The surface this binder covers is mostly helical, with exposed tryptophan and methionine side chains set among charged and polar ones, and a loop running along one edge. It belongs to a DUF309 domain-containing protein from Rhodobacterales. The binder, a 64-residue minibinder, meets it with its first and third helices.

Target sequence: MSFPRPVAYIPGQTPRHPEGLFEALRATVRPGMSEGALADCDALRAGLYYLDEGLFWEAHEVLEPVWMACPPNSAARQVAQALIQIANARLKLRMGRRQAAARIAALAGRHVTEVRHAGGEAPLGQSLESLERRLEALRQDLR

Starting binder sequence: METKEEKLKREREEAIKESARLLRKISEKGDKSAEKELKKLHKIMKKLGMAQFVKEKKEMHDLD

Predicted structure:
């Protein structure tokens, strides 16, 4: 399925998106979904696509239901938090707020560390290696 | 007839929706009244057993 690809929303710089633009994607997360089902849902796939395409506000928007559906203290929840905070840090960079971006990148790093310490395989289908690559790319852009 | 567990679930779901509504008003308008309402709602949410949800939500939205 194709995902909506609007002009990236940058608070204070671009117009807001119409209400409901991401409702269909967000609704692909249902109460009680297993981690395996969450790993394959369009909300997660769209969030990853938006991260890769530079739509950082949009990535956060669709990833938030994924985060909420993950059990508290699970490795999957830490993965969702890491991805969301990578998106948030990237958005702050786009807004010219490097100090805020650096603080948020540190939060993302702590979530990745928790995933590493959990010792499981690929929570939400996301390998530790893939998370570490995203985090390192962010850190390089903050230097 | 709603059980105690069903009522608690409904109250938590309502609180989550109201939290999102208030966050949107704060982020888009800088609404001081909505900030006060959200603080009150967070206290209610903690009483509903949602302290960790509140902590994580604040982390994702309240950092500048």

All structures and outcomes here are computed by modelling the complex, and none is measured. Each mutant is made from the best design so far, called the baseline, and replacements always refer to binder positions.

## Ser19Glu

The binder with Ser19Glu is predicted to outbind the starting design. Neither side chain at this first-helix position makes lasting contact with the target. Elsewhere, binder Arg24 no longer sits close to the target's Arg16, so relief of repulsion between positive charges may contribute indirectly. This mutant becomes the baseline.

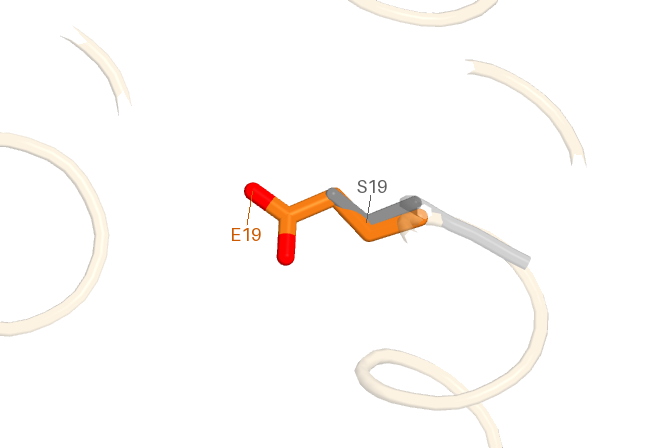
Ser19Glu, with the old side chain gray and the new one orange; target residues, blue in the close-ups, are too distant to appear here. These views use one predicted model apiece and draw its polar contacts as dashes; some don't hold up in repeat predictions, and the text doesn't count them.

## Glu28Asp/Met60Tyr/His61Tyr

After Glu28Asp/Met60Tyr/His61Tyr, the binder is expected to hold the target far more loosely than the baseline does. In the baseline, Glu28 touches target Arg16, Met60 nestles against target Trp67 and Ile84, and His61 hydrogen-bonds to target Glu64. The mutant cannot be placed reliably, so its contacts are unknown. A rigid ring may fit poorly where flexible methionine sits, but any of the replacements could be responsible.

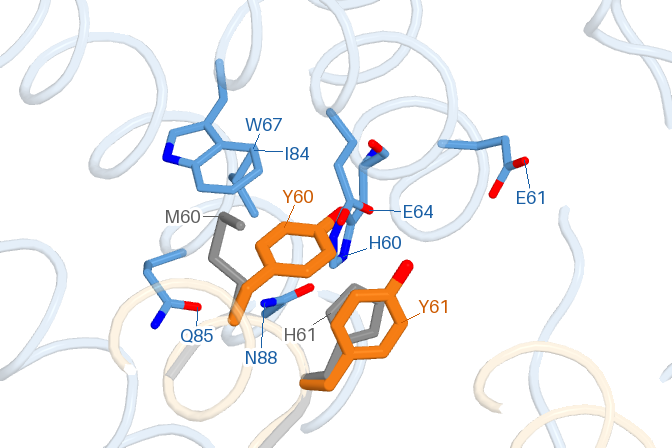
Met60Tyr and His61Tyr, laid onto the baseline pose near target His60, Glu64, Trp67 and Ile84.

## Ile16Leu/Arg24Leu

For Ile16Leu/Arg24Leu, the computed verdict is an impaired binder. Both positions lie in the first helix. Leu16 rests against target Met68 as isoleucine does, while position 24 trades a glancing contact with target Glu19 for packing against target Arg16. These contacts do not explain the decline, and the baseline stays.

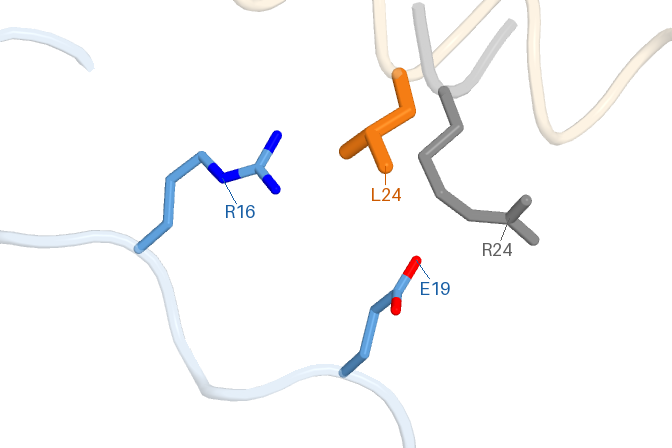
Arg24Leu beside the target's Arg16 and Glu19.

## Arg24Tyr/Lys57Arg

The Arg24Tyr/Lys57Arg mutant behaves as a compromised binder in the prediction. Tyr24 only grazes target Arg16. In the third helix, Arg57 keeps lysine's salt bridge to target Glu64 and its contact with target Trp67, but no longer packs against that glutamate. Binder Glu56 also loses its hydrogen bond to the tryptophan. Conserving a charge need not conserve the fit around it.

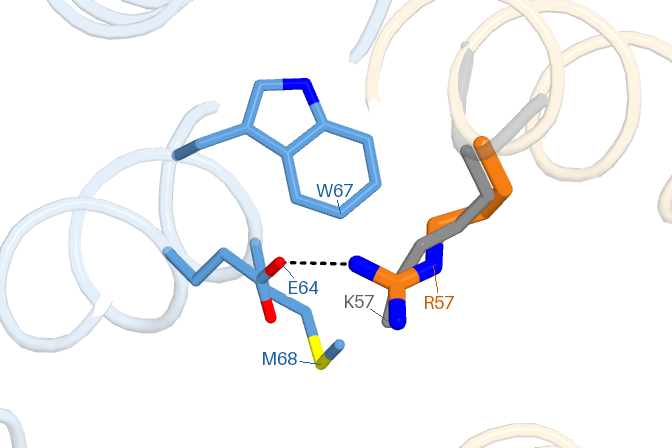
Lys57Arg with target Glu64, Trp67 and Met68.

## Glu59Asp

The binder with Glu59Asp is predicted to underperform the baseline. From the third helix, Glu59 reaches target Leu107 and hydrogen-bonds to target His111. Aspartate retains only the backbone hydrogen bond with target Gln85, and binder Asp62 loses its salt bridge to target Arg103. Since aspartate has the same charge but is one carbon shorter, reach seems to matter here.

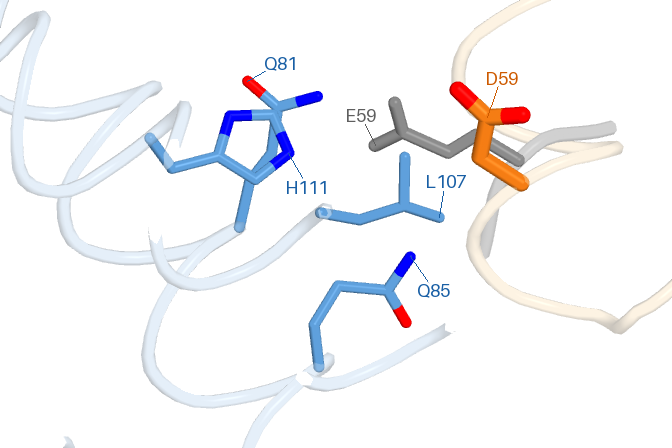
Glu59Asp among target Gln81, Gln85, Leu107 and His111.

## Ile16Val/Glu56Lys/Glu59Gln

After Ile16Val/Glu56Lys/Glu59Gln, the modelled hold on the target is far looser than the baseline's, and no trustworthy arrangement of the complex emerges. In the baseline, Ile16 touches target Met68, Glu56 forms a salt bridge with target Arg77, and Glu59 bonds to target His111. Lysine at 56 would face that arginine with a like charge, a plausible cause that this combination does not isolate.

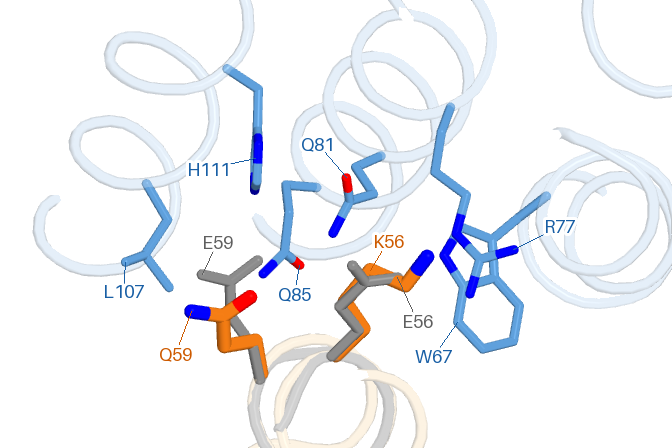
Glu56Lys and Glu59Gln, laid onto the baseline pose near target Trp67, Arg77, Leu107 and His111.

## Ser27Asp/Glu28Tyr

The predicted verdict on Ser27Asp/Glu28Tyr is an improved binder. At the end of the first helix, both original residues contact target Arg16. Asp27 keeps its backbone hydrogen bond there and adds packing against target Trp57, despite the nearby negative charge of target Glu61. Tyr28 spreads across target His17, Pro18, Glu19 and Trp57 and hydrogen-bonds to that same Glu61.

This broader coverage may outweigh losses elsewhere, including the hydrogen bond between binder Glu56 and target Trp67. Both replacements join Ser19Glu in the baseline.

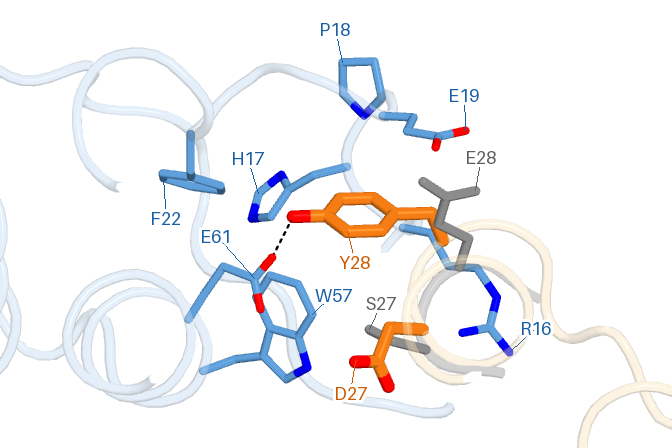
Ser27Asp and Glu28Tyr near target Arg16, Pro18, Trp57 and Glu61, with the old binder laid onto the new pose.

## Gln52Leu/Phe53Leu

Gln52Leu/Phe53Leu is modelled as a weaker binder than the new baseline. Gln52, in the third helix, hydrogen-bonds to target Asn73, whereas leucine has no polar side-chain group and merely brushes target Pro72. Leu53 preserves phenylalanine's contact with target Met68. The missing hydrogen bond may matter, as may the loss of backbone bonds between binder residues 26 and 27 and target Arg16.

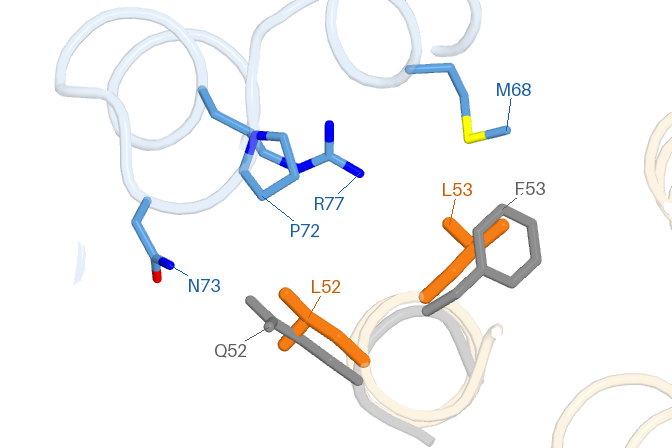
Gln52Leu and Phe53Leu beside target Met68, Pro72, Asn73 and Arg77.

## Ile26Lys/Lys29Val/Lys57Ile

The binder with Ile26Lys/Lys29Val/Lys57Ile is expected to fall short of the baseline. Position 26 loses its backbone hydrogen bond to target Arg16, and loop position 29 remains at the fringe of the interface. Ile57 still leans on target Trp67 but cannot form lysine's salt bridge with target Glu64. Lysine probably suits this spot because it offers both a greasy stem and a charged tip.

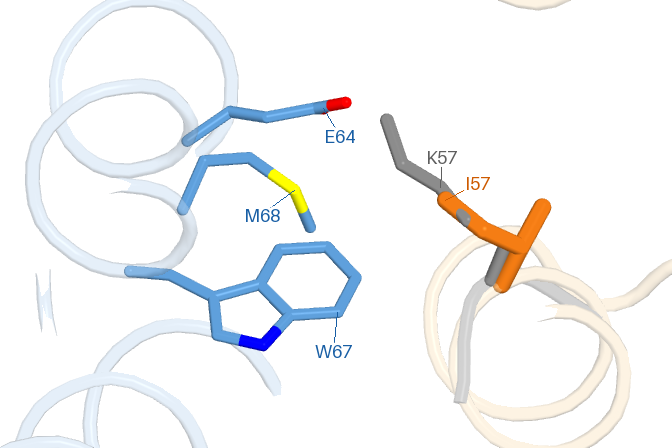
Lys57Ile facing target Glu64, Trp67 and Met68.

## Tyr28Glu/Lys57Gln/Met60Lys

After Tyr28Glu/Lys57Gln/Met60Lys, the binder is predicted to grip far more loosely than the baseline. Glu28 gives up tyrosine's broad packing and lies near the like-charged target Glu19. Gln57 loses the salt bridge to target Glu64, which Lys60 takes over. That exchange puts a charge in methionine's place beside target Trp67 and Ile84, where shedding its water could be costly. The separate effects cannot be untangled.

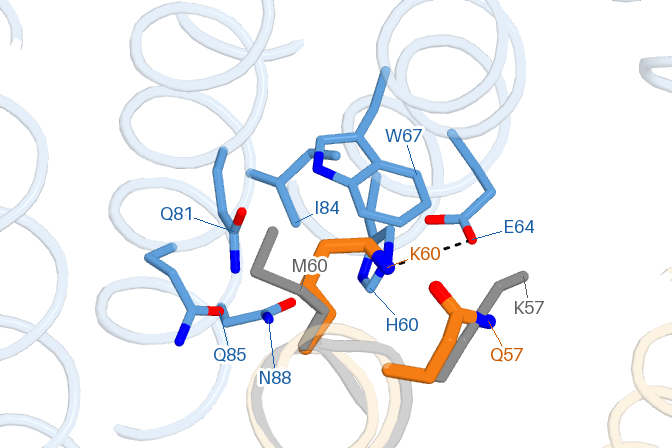
Met60Lys and Lys57Gln among target Glu64, Trp67, Gln81, Ile84 and Asn88.

## Tyr28Trp

For Tyr28Trp, the computed verdict is an impaired binder. The larger ring covers the same target residues and adds target Phe22, but lacks tyrosine's hydrogen bond to target Glu61. Binder Asp27 also leaves target Trp57, and binder Ile26 loses its backbone bond to target Arg16. Extra bulk apparently does not make up for the lost hydroxyl and the disturbed neighbors.

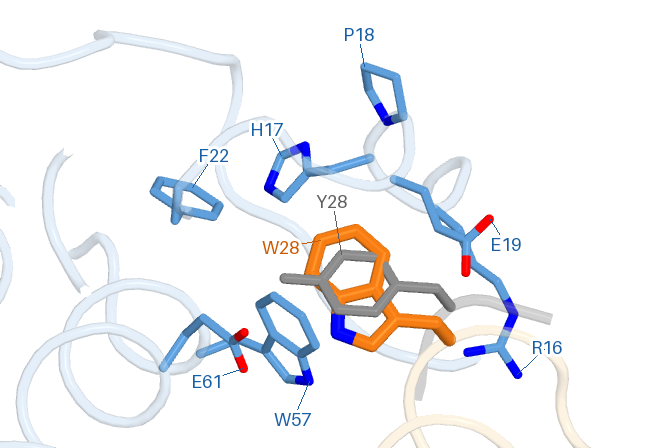
Tyr28Trp against target His17, Pro18, Phe22, Trp57 and Glu61.

## Phe53Gln/Lys57Gln

The Phe53Gln/Lys57Gln mutant comes out of the modelling as a compromised binder. Where Phe53 sits against target Met68, glutamine makes only faint contact. Gln57 stays on target Trp67 but loses lysine's contact with that methionine and its salt bridge to target Glu64. Reduced hydrophobic packing and the missing charge pair could both contribute.

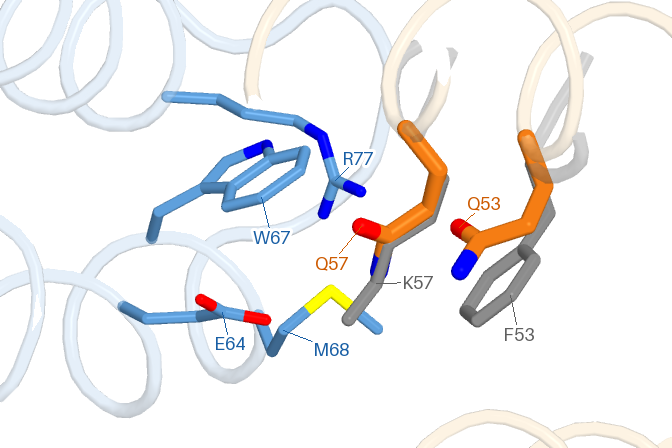
Phe53Gln and Lys57Gln with target Glu64, Trp67, Met68 and Arg77.

## Arg24Gln/Tyr28Glu/His61Tyr

The binder with Arg24Gln/Tyr28Glu/His61Tyr is predicted to outbind the baseline, and it settles into a shifted pose. Position 24 exchanges a salt bridge with target Glu19 for a hydrogen bond to target Tyr9. Glu28 leaves the patch that tyrosine occupies, bonds to target Tyr9, lies against target Pro11 and Gly12, and pairs with target Arg16. Position 61 switches its hydrogen bond from target Glu64 to target His60, against which the new ring also rests. Binder Asp27 gains a salt bridge to target Lys92.

Tyr28Glu also appears in a much poorer mutant above, so its value seems to depend on its companions and the pose. All three replacements enter the baseline, sharing the credit.

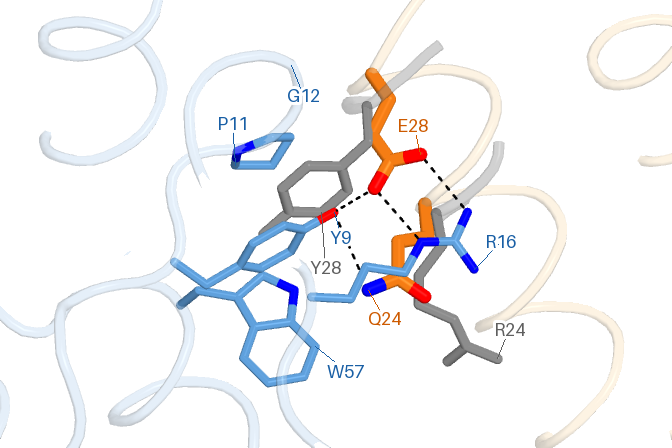
Tyr28Glu and Arg24Gln near target Tyr9, Pro11, Gly12 and Arg16, with the old binder laid onto the new pose.

## Phe53Leu/Tyr61Leu/Asp62Gly

After Phe53Leu/Tyr61Leu/Asp62Gly, the computed hold is far looser than the new baseline's. Leu53 maintains contact with target Trp67 and Met68, but Leu61 loses tyrosine's hydrogen bond and close fit to target His60. In the binder's tail, Gly62 has no side chain to replace aspartate's salt bridge with target Arg103 or its packing against target Ala100 and Ile104. The contacts point toward positions 61 and 62, without separating them.

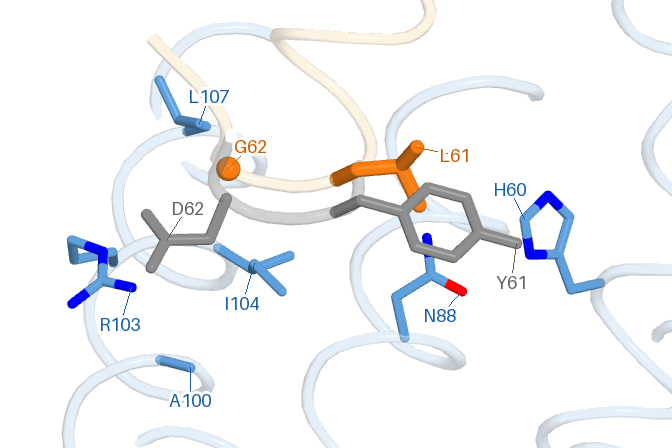
Tyr61Leu and Asp62Gly near target His60, Ala100, Arg103 and Ile104.

## Ile16Val

The predicted verdict on Ile16Val is an equivalent binder. Valine, smaller by one carbon, hardly reaches target Met68, against which isoleucine packs. That contact appears to contribute little, and the baseline keeps Ile16.

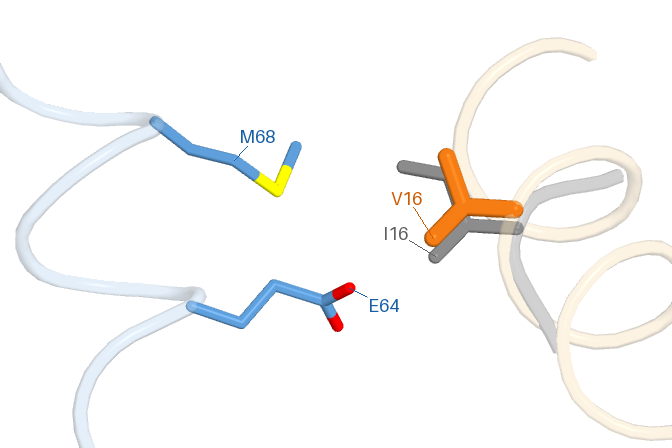
Ile16Val opposite target Glu64 and Met68.

## Asp62Glu

Asp62Glu behaves as a weaker binder in the prediction. The longer side chain preserves the salt bridge to target Arg103 and the contact with target Ile104, but leaves target Ala100. Binder Gln24 also loses its hydrogen bond to target Tyr9. The compact aspartate seems to fit this site better, and it stays.

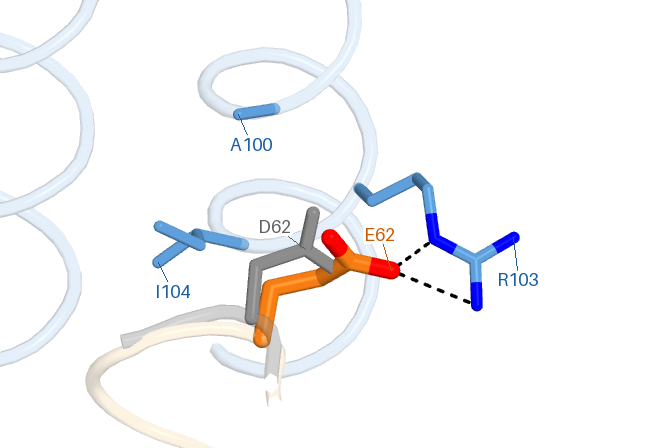
Asp62Glu beside target Ala100, Arg103 and Ile104.

## Asp27Glu/Phe53Met

The binder with Asp27Glu/Phe53Met is expected to match the baseline. Glu27 keeps aspartate's contacts with target Pro11 and Lys92 while losing those with target Met95 and Arg97. Met53 covers target Trp67 and Met68 as phenylalanine does. Both replacements may be tolerated, or their effects may cancel, and neither is carried forward.

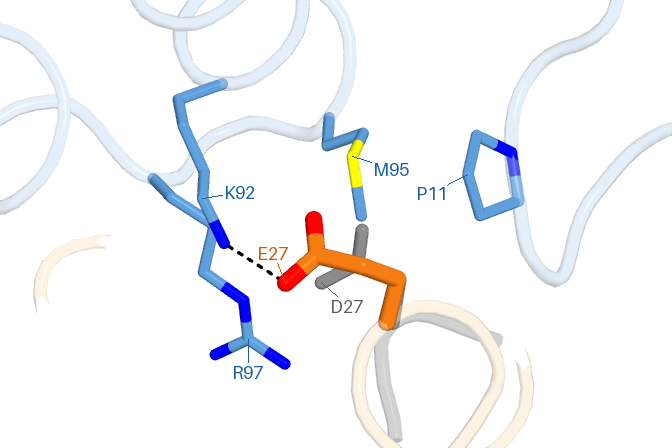
Asp27Glu among target Pro11, Lys92, Met95 and Arg97.

## Asp27Trp/Glu56Leu/Asp62Trp

After Asp27Trp/Glu56Leu/Asp62Trp, the binder is predicted to hold on far more loosely than the baseline, and its position on the target becomes uncertain. Each original residue pairs with positive charge on the target: Asp27 with Lys92 and Arg97, Glu56 with Arg77, and Asp62 with Arg103. Hydrophobic side chains cannot supply those salt bridges, which probably accounts for much of the combined loss.

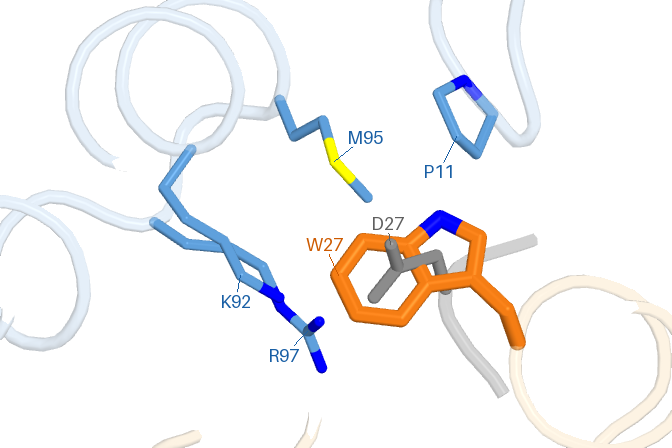
Asp27Trp with target Pro11, Lys92, Met95 and Arg97.

## Glu28Asp/Phe53His

For Glu28Asp/Phe53His, the computed verdict is a severely impaired binder. The pose shifts, and Asp28 retains the salt bridge to target Arg16 without glutamate's contacts to target Tyr9, Pro11 and Gly12. The more polar His53 leaves target Trp67 and only skims target Met68. Shorter reach and poorer hydrophobic packing may both play a part, and the baseline stands.

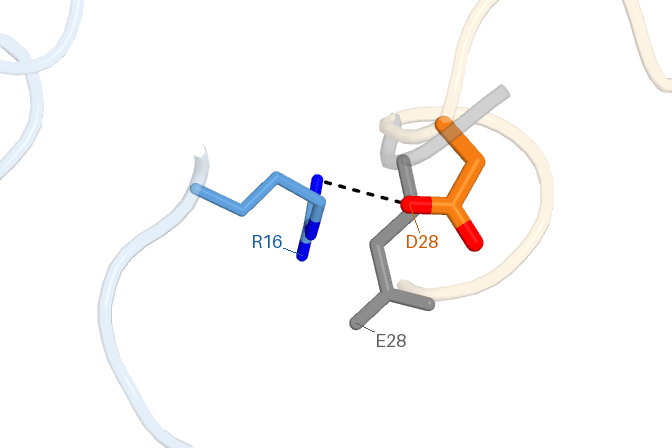
Glu28Asp beside target Arg16, with the old binder laid onto the new pose.

## What this target wants

The best design overall is the Arg24Gln/Tyr28Glu/His61Tyr mutant, predicted to bind far better than the starting design. Its net changes are Ser19Glu/Arg24Gln/Ser27Asp/His61Tyr, since position 28 returns to its original glutamate.

Final binder sequence: METKEEKLKREREEAIKEEARLLQKIDEKGDKSAEKELKKLHKIMKKLGMAQFVKEKKEMYDLD

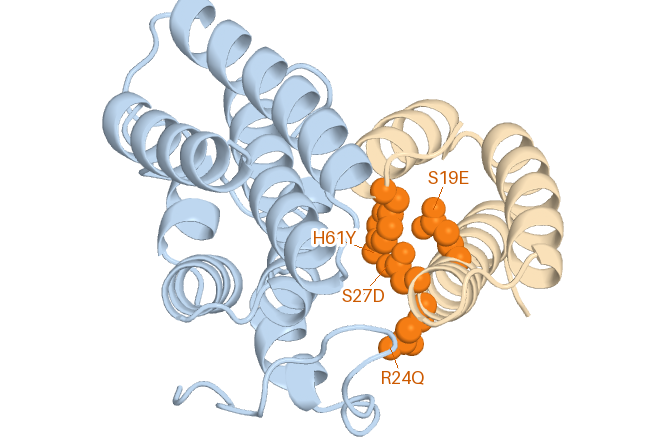
The final complex, with the target pale blue, the binder pale orange and the side chains that differ from the start as orange spheres.

The predictions favor a third helix that lays hydrophobic side chains over the target's Trp67, Met68 and Ile84, with methionine at binder position 60 and phenylalanine, or perhaps methionine, at 53. Around that patch they favor polar partners of suitable charge and length: Glu56 for target Arg77, Lys57 for target Glu64, Glu59 for target His111 and Asp62 for target Arg103. Single replacements give the clearest evidence, supporting the longer acid at 59 and the shorter at 62.

In the final pose, the favored first helix presents Gln24 and Glu28 to the target loop bearing Tyr9 and Arg16, and an acid at 27 to target Lys92, while binder Tyr61 meets target His60. These preferences come from combined replacements and are less certain individually. Binder Glu19 helps without steady contact, and position 16 accepts valine.

The predictions disfavor combinations that strip out the salt-bridging residues, put polar side chains at 53, or replace Met60 with a charged or aromatic residue. Even replacements that preserve charge deserve caution, because one carbon of side-chain length is enough to change predicted binding on this surface.